The target is 5-formyltetrahydrofolate cyclo-ligase from Cytophagia.

Target sequence: MNKKVLRSMFLEKRLTLTAEEHGRRNEQLLKHCQQFVNSRTSLKTAHIFVSMPEQNEPDTLKLIDWLIGEKQMSVLSSKTFYKERRLSHHKIINSTDFVLNPKGIPEPTNSALEDPKQIDIVFVPLISFDEQGNRIGYGAGLYDRFLKEVRSDCLKVGMAITPPLNTIDYTNEFDVSLDFCINHLGIYKF

Starting minibinder: MKELEKMIEEILNGRFKELPKDNQVAVLILKPKNFKEFSEDERQLVKEFLEILKERLKRIEQQ

Backbone model:
């Protein structure tokens, strides 16, 4: 099935979640993300996106605070440069350390640039994924470009609140593969 | 399968241009497809999507 069709269908399906169901799924997602991180001893620096609640995205705010406070990790997030189709990375101190850009997207307040080579784990936003680890993002290739800049041993972990498809017809050779995806149902290894 | 084709025709014949652009593109890509070649999961996903779009158009028409 065409990638643009899948993106549209899954985004609309996600947008139909009630606030109650979205909250229930995010609670399970958080538990699975915490379980994943707790099972590992070498993670010192994480990168994570800030969720947009009106888009029914996976909620990252509690995970951000937990990574910093309980796990004592360094946490980075990104600013988007739309014309250049690239991200810059910046340390954040908690889940409220953001300002909205002109498009209404939360971005770090800190202007100091951080090197993506320090990142041990990236939590990757996506709209949908399949059981083979193929994913559909928001388009523009921002995360595919970013993920080529991290170390080869950096964990690439998708976050979702929808079930996987059995198969996505995916043929773009430039897309960076995920190592795992975590949703409300569990942890998927690829 | 004839059900999915009929739903697409109803959307195209309604206020299709008032849907978000990404939705319009998705419907136009689906229009020529032979849904017998889709898996059962894929057909169900398409059905749910088209139902969402039809409901959206009904709300637009009531405004």
């Amino acid at each position: 099935m065409n990638k643009k069709v899948l993106r549209s269908m899954f985004l609309e399906k996600r947008l139909t979640l009630t606030a109650e169901e979205h909250g229930r799924r995010n609670e399970q997602l958080l538990k699975h993300c915490q379980q994943f991180v707790n099972s590992r001893t070498s993670l010192k620096t994480a990168h994570i996106f800030v969720s947009m609640p009106e888009q029914n995205e996976p909620d990252t705010l509690k995970l951000i605070d937990w990574l910093i406070g309980e796990k004592q990790m360094s946490v980075l997030s990104s600013k988007t440069f739309y014309k250049e189709r690239r991200l810059s990375h910046h340390k954040i101190i908690n889940s409220t350390d953001f300002v909205l850009n002109p498009k209404g997207i939360p971005e770090p307040t800190n202007s100091a640039l951080e090197d993506p080579k320090q990142i041990d784990i990236v939590f990757v936003p996506l709209i949908s994924f399949d059981e083979q680890g193929n994913r559909i993002g928001y388009g523009a290739g921002l995360y595919d470009r970013f993920l080529k800049e991290v170390r080869s041993d950096c964990l690439k972990v998708g976050m979702a609140i929808t079930p996987p498809l059995n198969t996505i017809d995916y043929t773009n050779e430039f897309d960076v593969s995920l190592d795992f995806c975590i949703n409300h149902l569990g942890i998927y290894k690829f | 399968m004839k059900e999915l084709e009929k739903m697409i025709e109803e959307i195209l014949n309604g206020r299709f241009k008032e849907l978000p652009k990404d939705n319009q593109v998705a419907v136009l890509i689906l229009k020529p497809k032979n849904f017998k070649e889709f898996s059962e999961d894929e057909r169900q996903l398409v059905k749910e999507f088209l139902e969402i779009l039809k409901e959206r158009l009904k709300r637009i028409e009531q405004q």

Nothing here rests on measurement; structures and binding effects alike are predicted.

Mutating the binder from E to L at position 42, F to L at 49 and R to K at 56 is predicted to reduce affinity sharply relative to the parent, here the starting design. On helix 3, E42 rests against target M1, F49 covers target S8, M9 and E12, and R56 forms a salt bridge with E12. The mutant cannot be placed reliably. A smaller side chain at 49 and a shorter cation at 56 could both contribute.

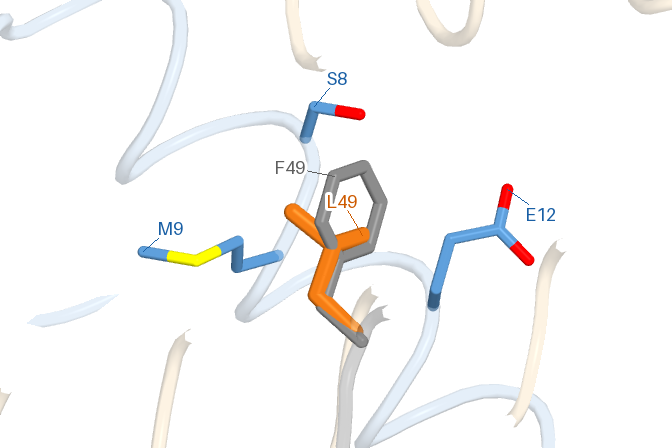
F to L at position 49, laid onto the parent's pose near target S8, M9 and E12, with the old side chain gray, the new one orange and target residues blue. In every panel, a dashed line is a polar contact in that particular model; the text goes by what most predictions agree on, which may be fewer bonds.

When you put in V to F at position 25, K to D at 36 and E to K at 51, predicted affinity falls steeply. V25, on helix 2, only grazes target K4, and the other two make no lasting contact. The mutant has no dependable binding mode, which these sparse contacts do not explain.

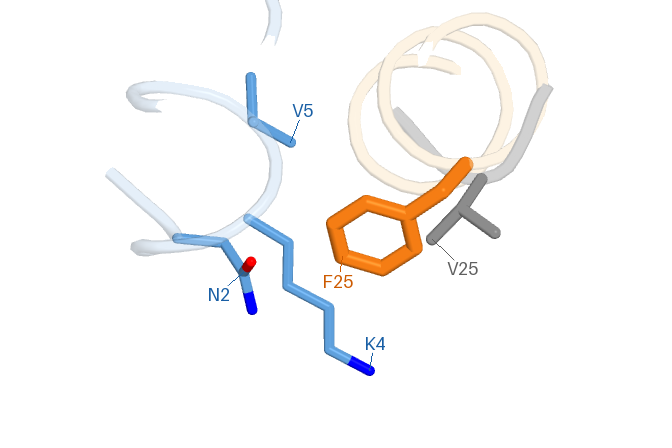
V to F at position 25, laid onto the parent's pose near target N2, K4 and V5.

With F to V at position 49 and I to Y at 52, the binder is predicted to underperform the parent badly. The original pair lies along the target helix from S8 to T16, and the mutant's placement is uncertain. Valine may leave a gap where the ring was, while tyrosine may crowd target E12 and T16.

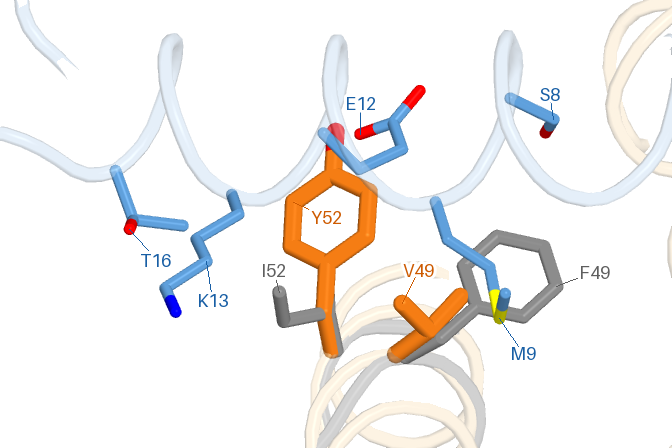
F to V at position 49 and I to Y at 52, laid onto the parent's pose near target M9, E12 and T16.

Changing I to A at position 29 and F to Y at 38 is predicted to reduce affinity. I29 sits against target N2 and V5, and the loop residue F38 against target M1. No clear pose emerges. Alanine gives up nonpolar surface and tyrosine brings a hydroxyl to a greasy contact, so either could be responsible.

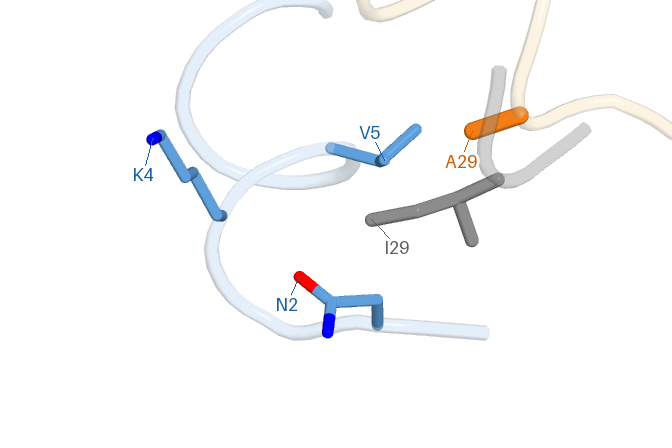
I to A at position 29, with target N2, K4 and V5.

Put in L to Y at position 30 and E to W at 42, and predicted affinity drops a long way. The parent's side chains meet target V5 and M1, respectively. The mutant does not dock convincingly, perhaps because there is little room for large rings here.

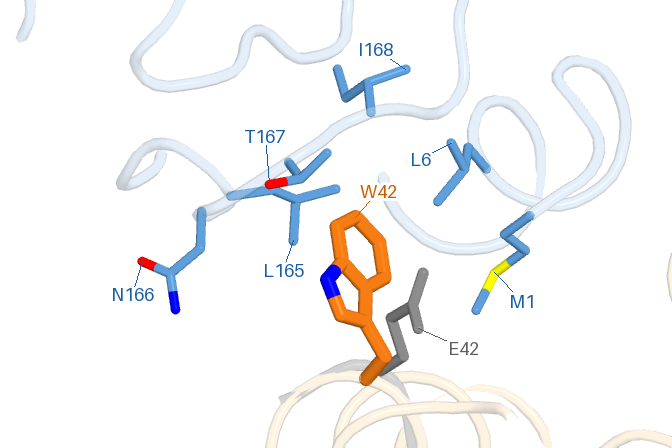
E to W at position 42, laid onto the parent's pose near target M1, L6 and L165.

With D to R at position 22 and V to T at 46, the binder is predicted to outperform the parent by a wide margin. On helix 2, D22 merely brushes target S8, whereas R22 lies against target L11 and forms a salt bridge with E12. On helix 3, T46 touches target M9 where valine touched M1. Binder D41 loses its hydrogen bond to target N166. Replacing an acid with a long cation near E12 is the likeliest benefit, though neither mutation is tested alone. Both carry forward in the new parent.

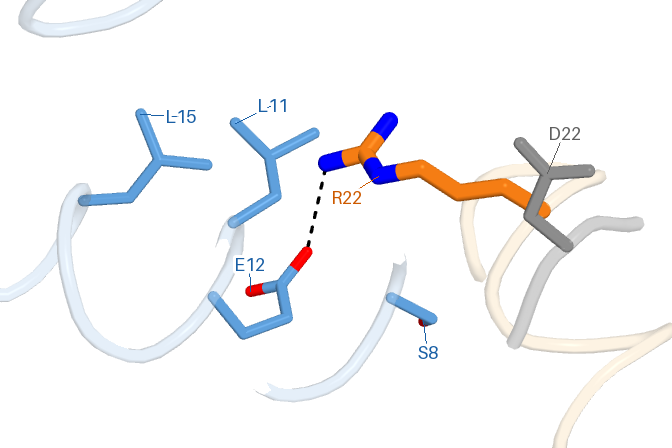
D to R at position 22, with target S8, L11, E12 and L15.

Mutating R to Q at position 22, A to E at 26 and I to V at 29 is predicted to weaken binding greatly, and the pose becomes unreliable. Glutamine cannot form the salt bridge to target E12, glutamate puts bulk and charge where A26 meets target V5, and valine offers less surface to target N2, K4 and V5.

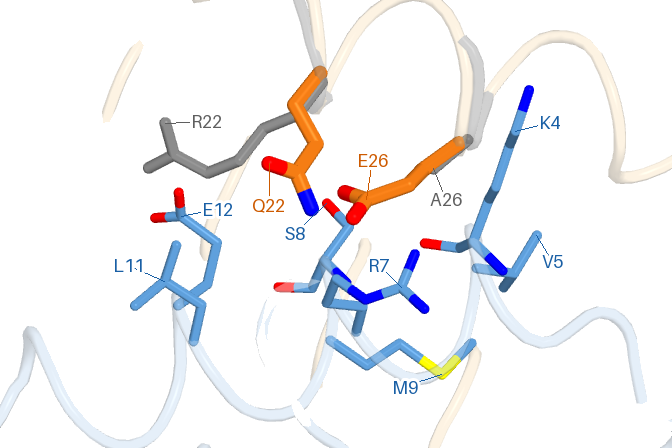
R to Q at position 22 and A to E at 26, laid onto the parent's pose near target V5, S8 and E12.

When you introduce V to E at position 25, D to E at 41 and L to F at 50, predicted affinity rises. Where valine hardly reached target K4, E25 lies alongside it and forms a salt bridge. D41, on helix 3, only skimmed target T167, but the longer E41 contacts L165 and N166 and hydrogen bonds to the N166 backbone. Position 50 has no persistent contact either way. Binder L45 also gains target L165, while R22 lets go of L11. The glutamates plausibly drive the gain, and all three mutations pass into the new parent.

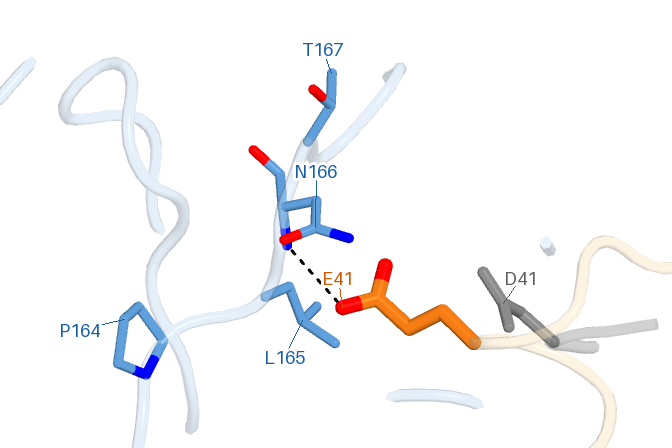
D to E at position 41, with target L165, N166 and T167.

With E to D at position 25, T to Y at 46 and I to Y at 52, the binder is predicted to fall far short of the parent. Its position on the target is unresolved. Aspartate may be too short for target K4, and the tyrosines may be too large where T46 meets target M9 and I52 meets E12 and T16.

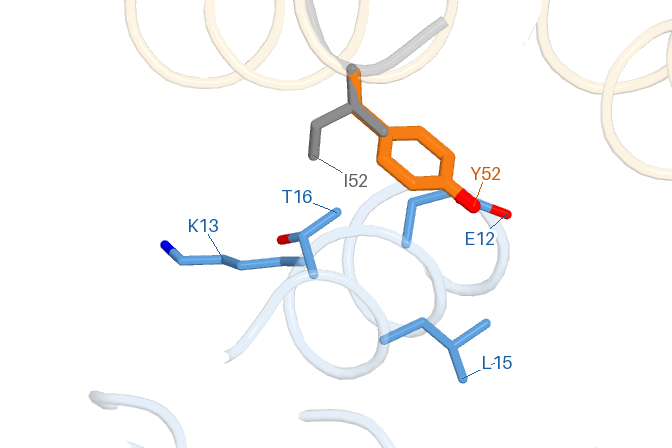
I to Y at position 52, laid onto the parent's pose near target E12, K13 and T16.

Changing L to I at position 30 and R to F at 56 is predicted to reduce affinity severely, leaving no trustworthy pose. Isoleucine reshapes the contact with target V5, and phenylalanine cannot replace the salt bridge to target E12. The latter looks the greater chemical loss, but the two are not separated.

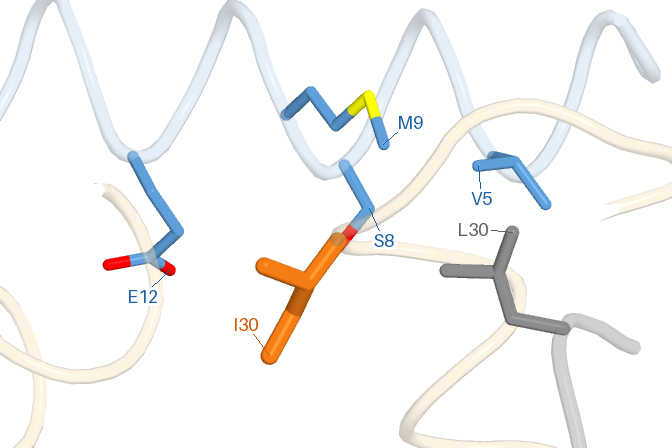
L to I at position 30, laid onto the parent's pose near target V5, S8 and M9.

Put in A to I at position 26, T to Y at 46 and F to K at 49, and predicted affinity plunges. The binder adopts a different pose. I26 leaves target V5 for L15, E54 and Q55, and Y46 leaves M9 for T16. K49 abandons target S8, M9 and E12 to touch L15 and hydrogen bond to N56. The added bulk and charge probably spoil the original fit, and the new contacts do not compensate.

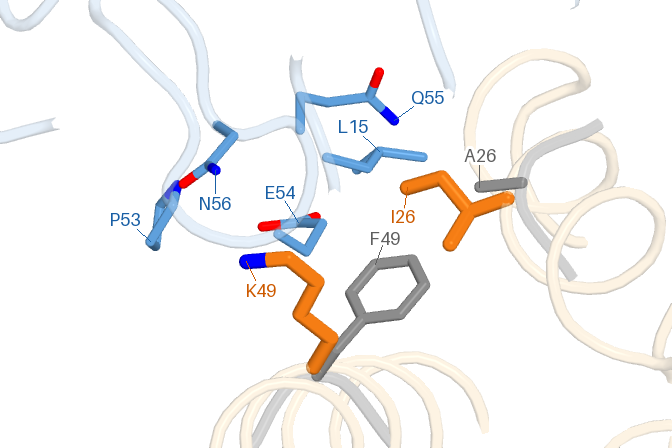
F to K at position 49 and A to I at 26, with the old binder laid onto the new pose near target L15, E54, Q55 and N56.

With N to Q at position 23 and F to Y at 49, the binder is predicted to underperform the parent. N23, on helix 2, hydrogen bonds to target S8 and E12; glutamine keeps E12 but loses S8. Y49 preserves the ring's packing and bonds to S8 itself. That exchange brings no net benefit, possibly because the shorter amide fits better or the hydroxyl is costly to bury.

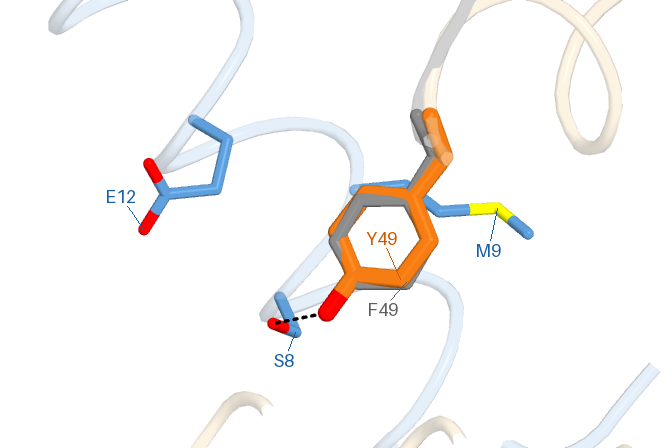
F to Y at position 49, with target S8, M9 and E12.

Mutating E to D at position 48 and F to I at 49 is predicted to cut affinity heavily, and the complex is poorly defined. E48, on helix 3, forms a salt bridge with target K13 that aspartate may not reach. Isoleucine, though hydrophobic, lacks the flat face that F49 presents to the target helix.

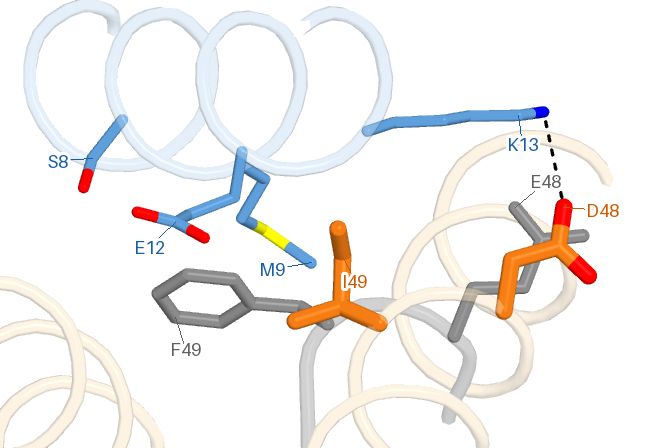
F to I at position 49 and E to D at 48, with target S8, M9, E12 and K13.

When you introduce R to G at position 22, L to Y at 30 and T to V at 46, predicted affinity falls sharply, with no settled pose. Glycine removes a salt bridge to target E12 and may loosen helix 2, while tyrosine may crowd target V5. Valine at 46 was compatible with the starting pose, making it the weakest suspect.

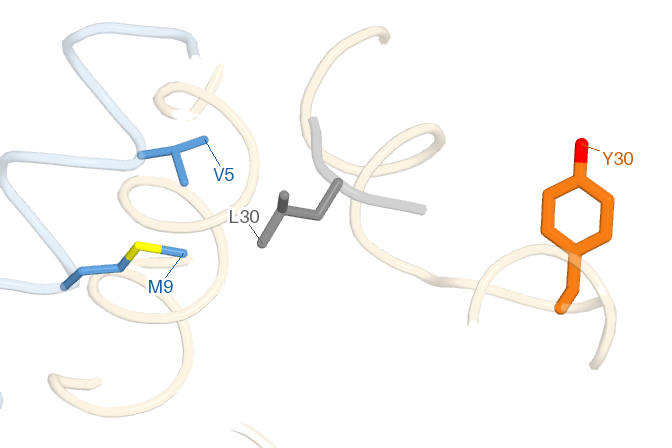
L to Y at position 30, laid onto the parent's pose near target V5 and M9.

With N to S at position 23, F to A at 49 and R to K at 56, the binder is predicted to do much worse than the parent. All three original residues engage target E12, by hydrogen bonding, packing and charge pairing, respectively. Shortening them together probably strips this region of support, and the mutant cannot be located with any certainty.

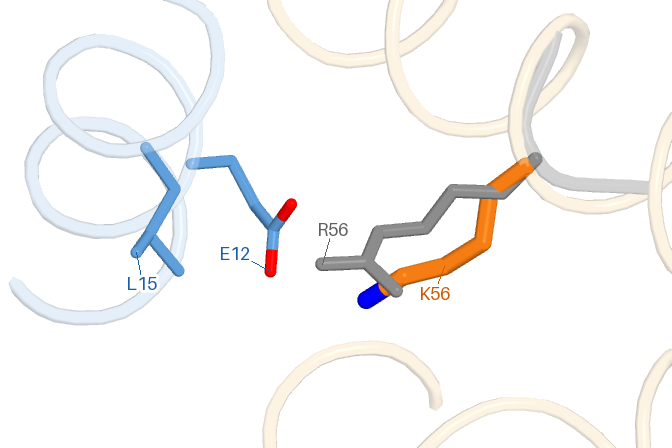
R to K at position 56, laid onto the parent's pose near target E12 and L15.

Changing R to K at position 22 and E to F at 42 is predicted to reduce affinity substantially. The pose shifts, and K22 only grazes target S8 instead of pairing with E12, so positive charge alone may not suffice. F42 contacts target M1, L6 and M9 but loses glutamate's hydrogen bond to the M1 backbone. Binder L30 gains target M9, while N23 loses its packing against E12 and L45 loses L165.

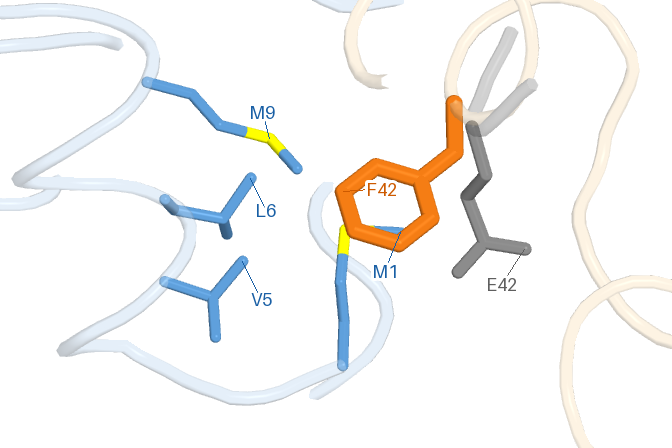
E to F at position 42, with target M1, V5, L6 and M9.

The best design carries D to R at position 22, V to E at 25, D to E at 41, V to T at 46 and L to F at 50. It is predicted to bind far better than the start, with a confidently modelled interface.

Final sequence: MKELEKMIEEILNGRFKELPKRNQEAVLILKPKNFKEFSEEERQLTKEFFEILKERLKRIEQQ

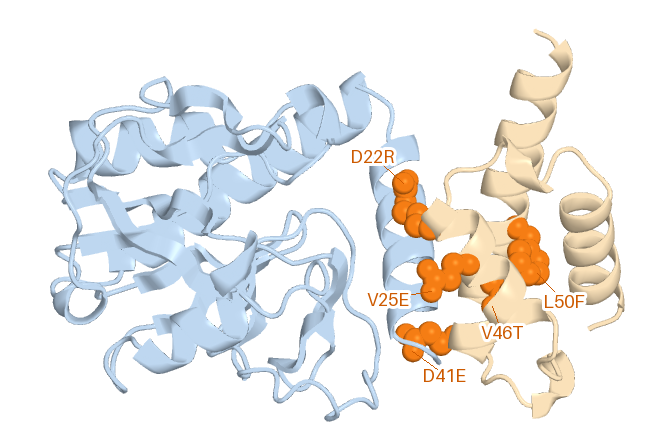
The final complex, with the target pale blue, the binder pale orange and side chains that differ from the start as orange spheres.

The predictions favor a binder that fits closely along the target's N-terminal helix and complements its charges. Target E12 is the polar focus, met by arginines at binder positions 22 and 56 and asparagine at 23. Glutamates at 25 and 48 pair with target K4 and K13, and those at 41 and 42 reach the backbone of target N166 and M1.

For packing, the models favor phenylalanine at 49 over target S8, M9 and E12, with isoleucine at 52 and a small threonine at 46. Binder A26, I29 and L30 surround target V5, F38 covers M1, and L45 meets F10 and L165.

They argue against replacing F49, shortening the charged side chains, or adding large rings at 30, 42, 46 or 52. Because every mutant changes several residues, these preferences are inferred from combinations rather than established one position at a time.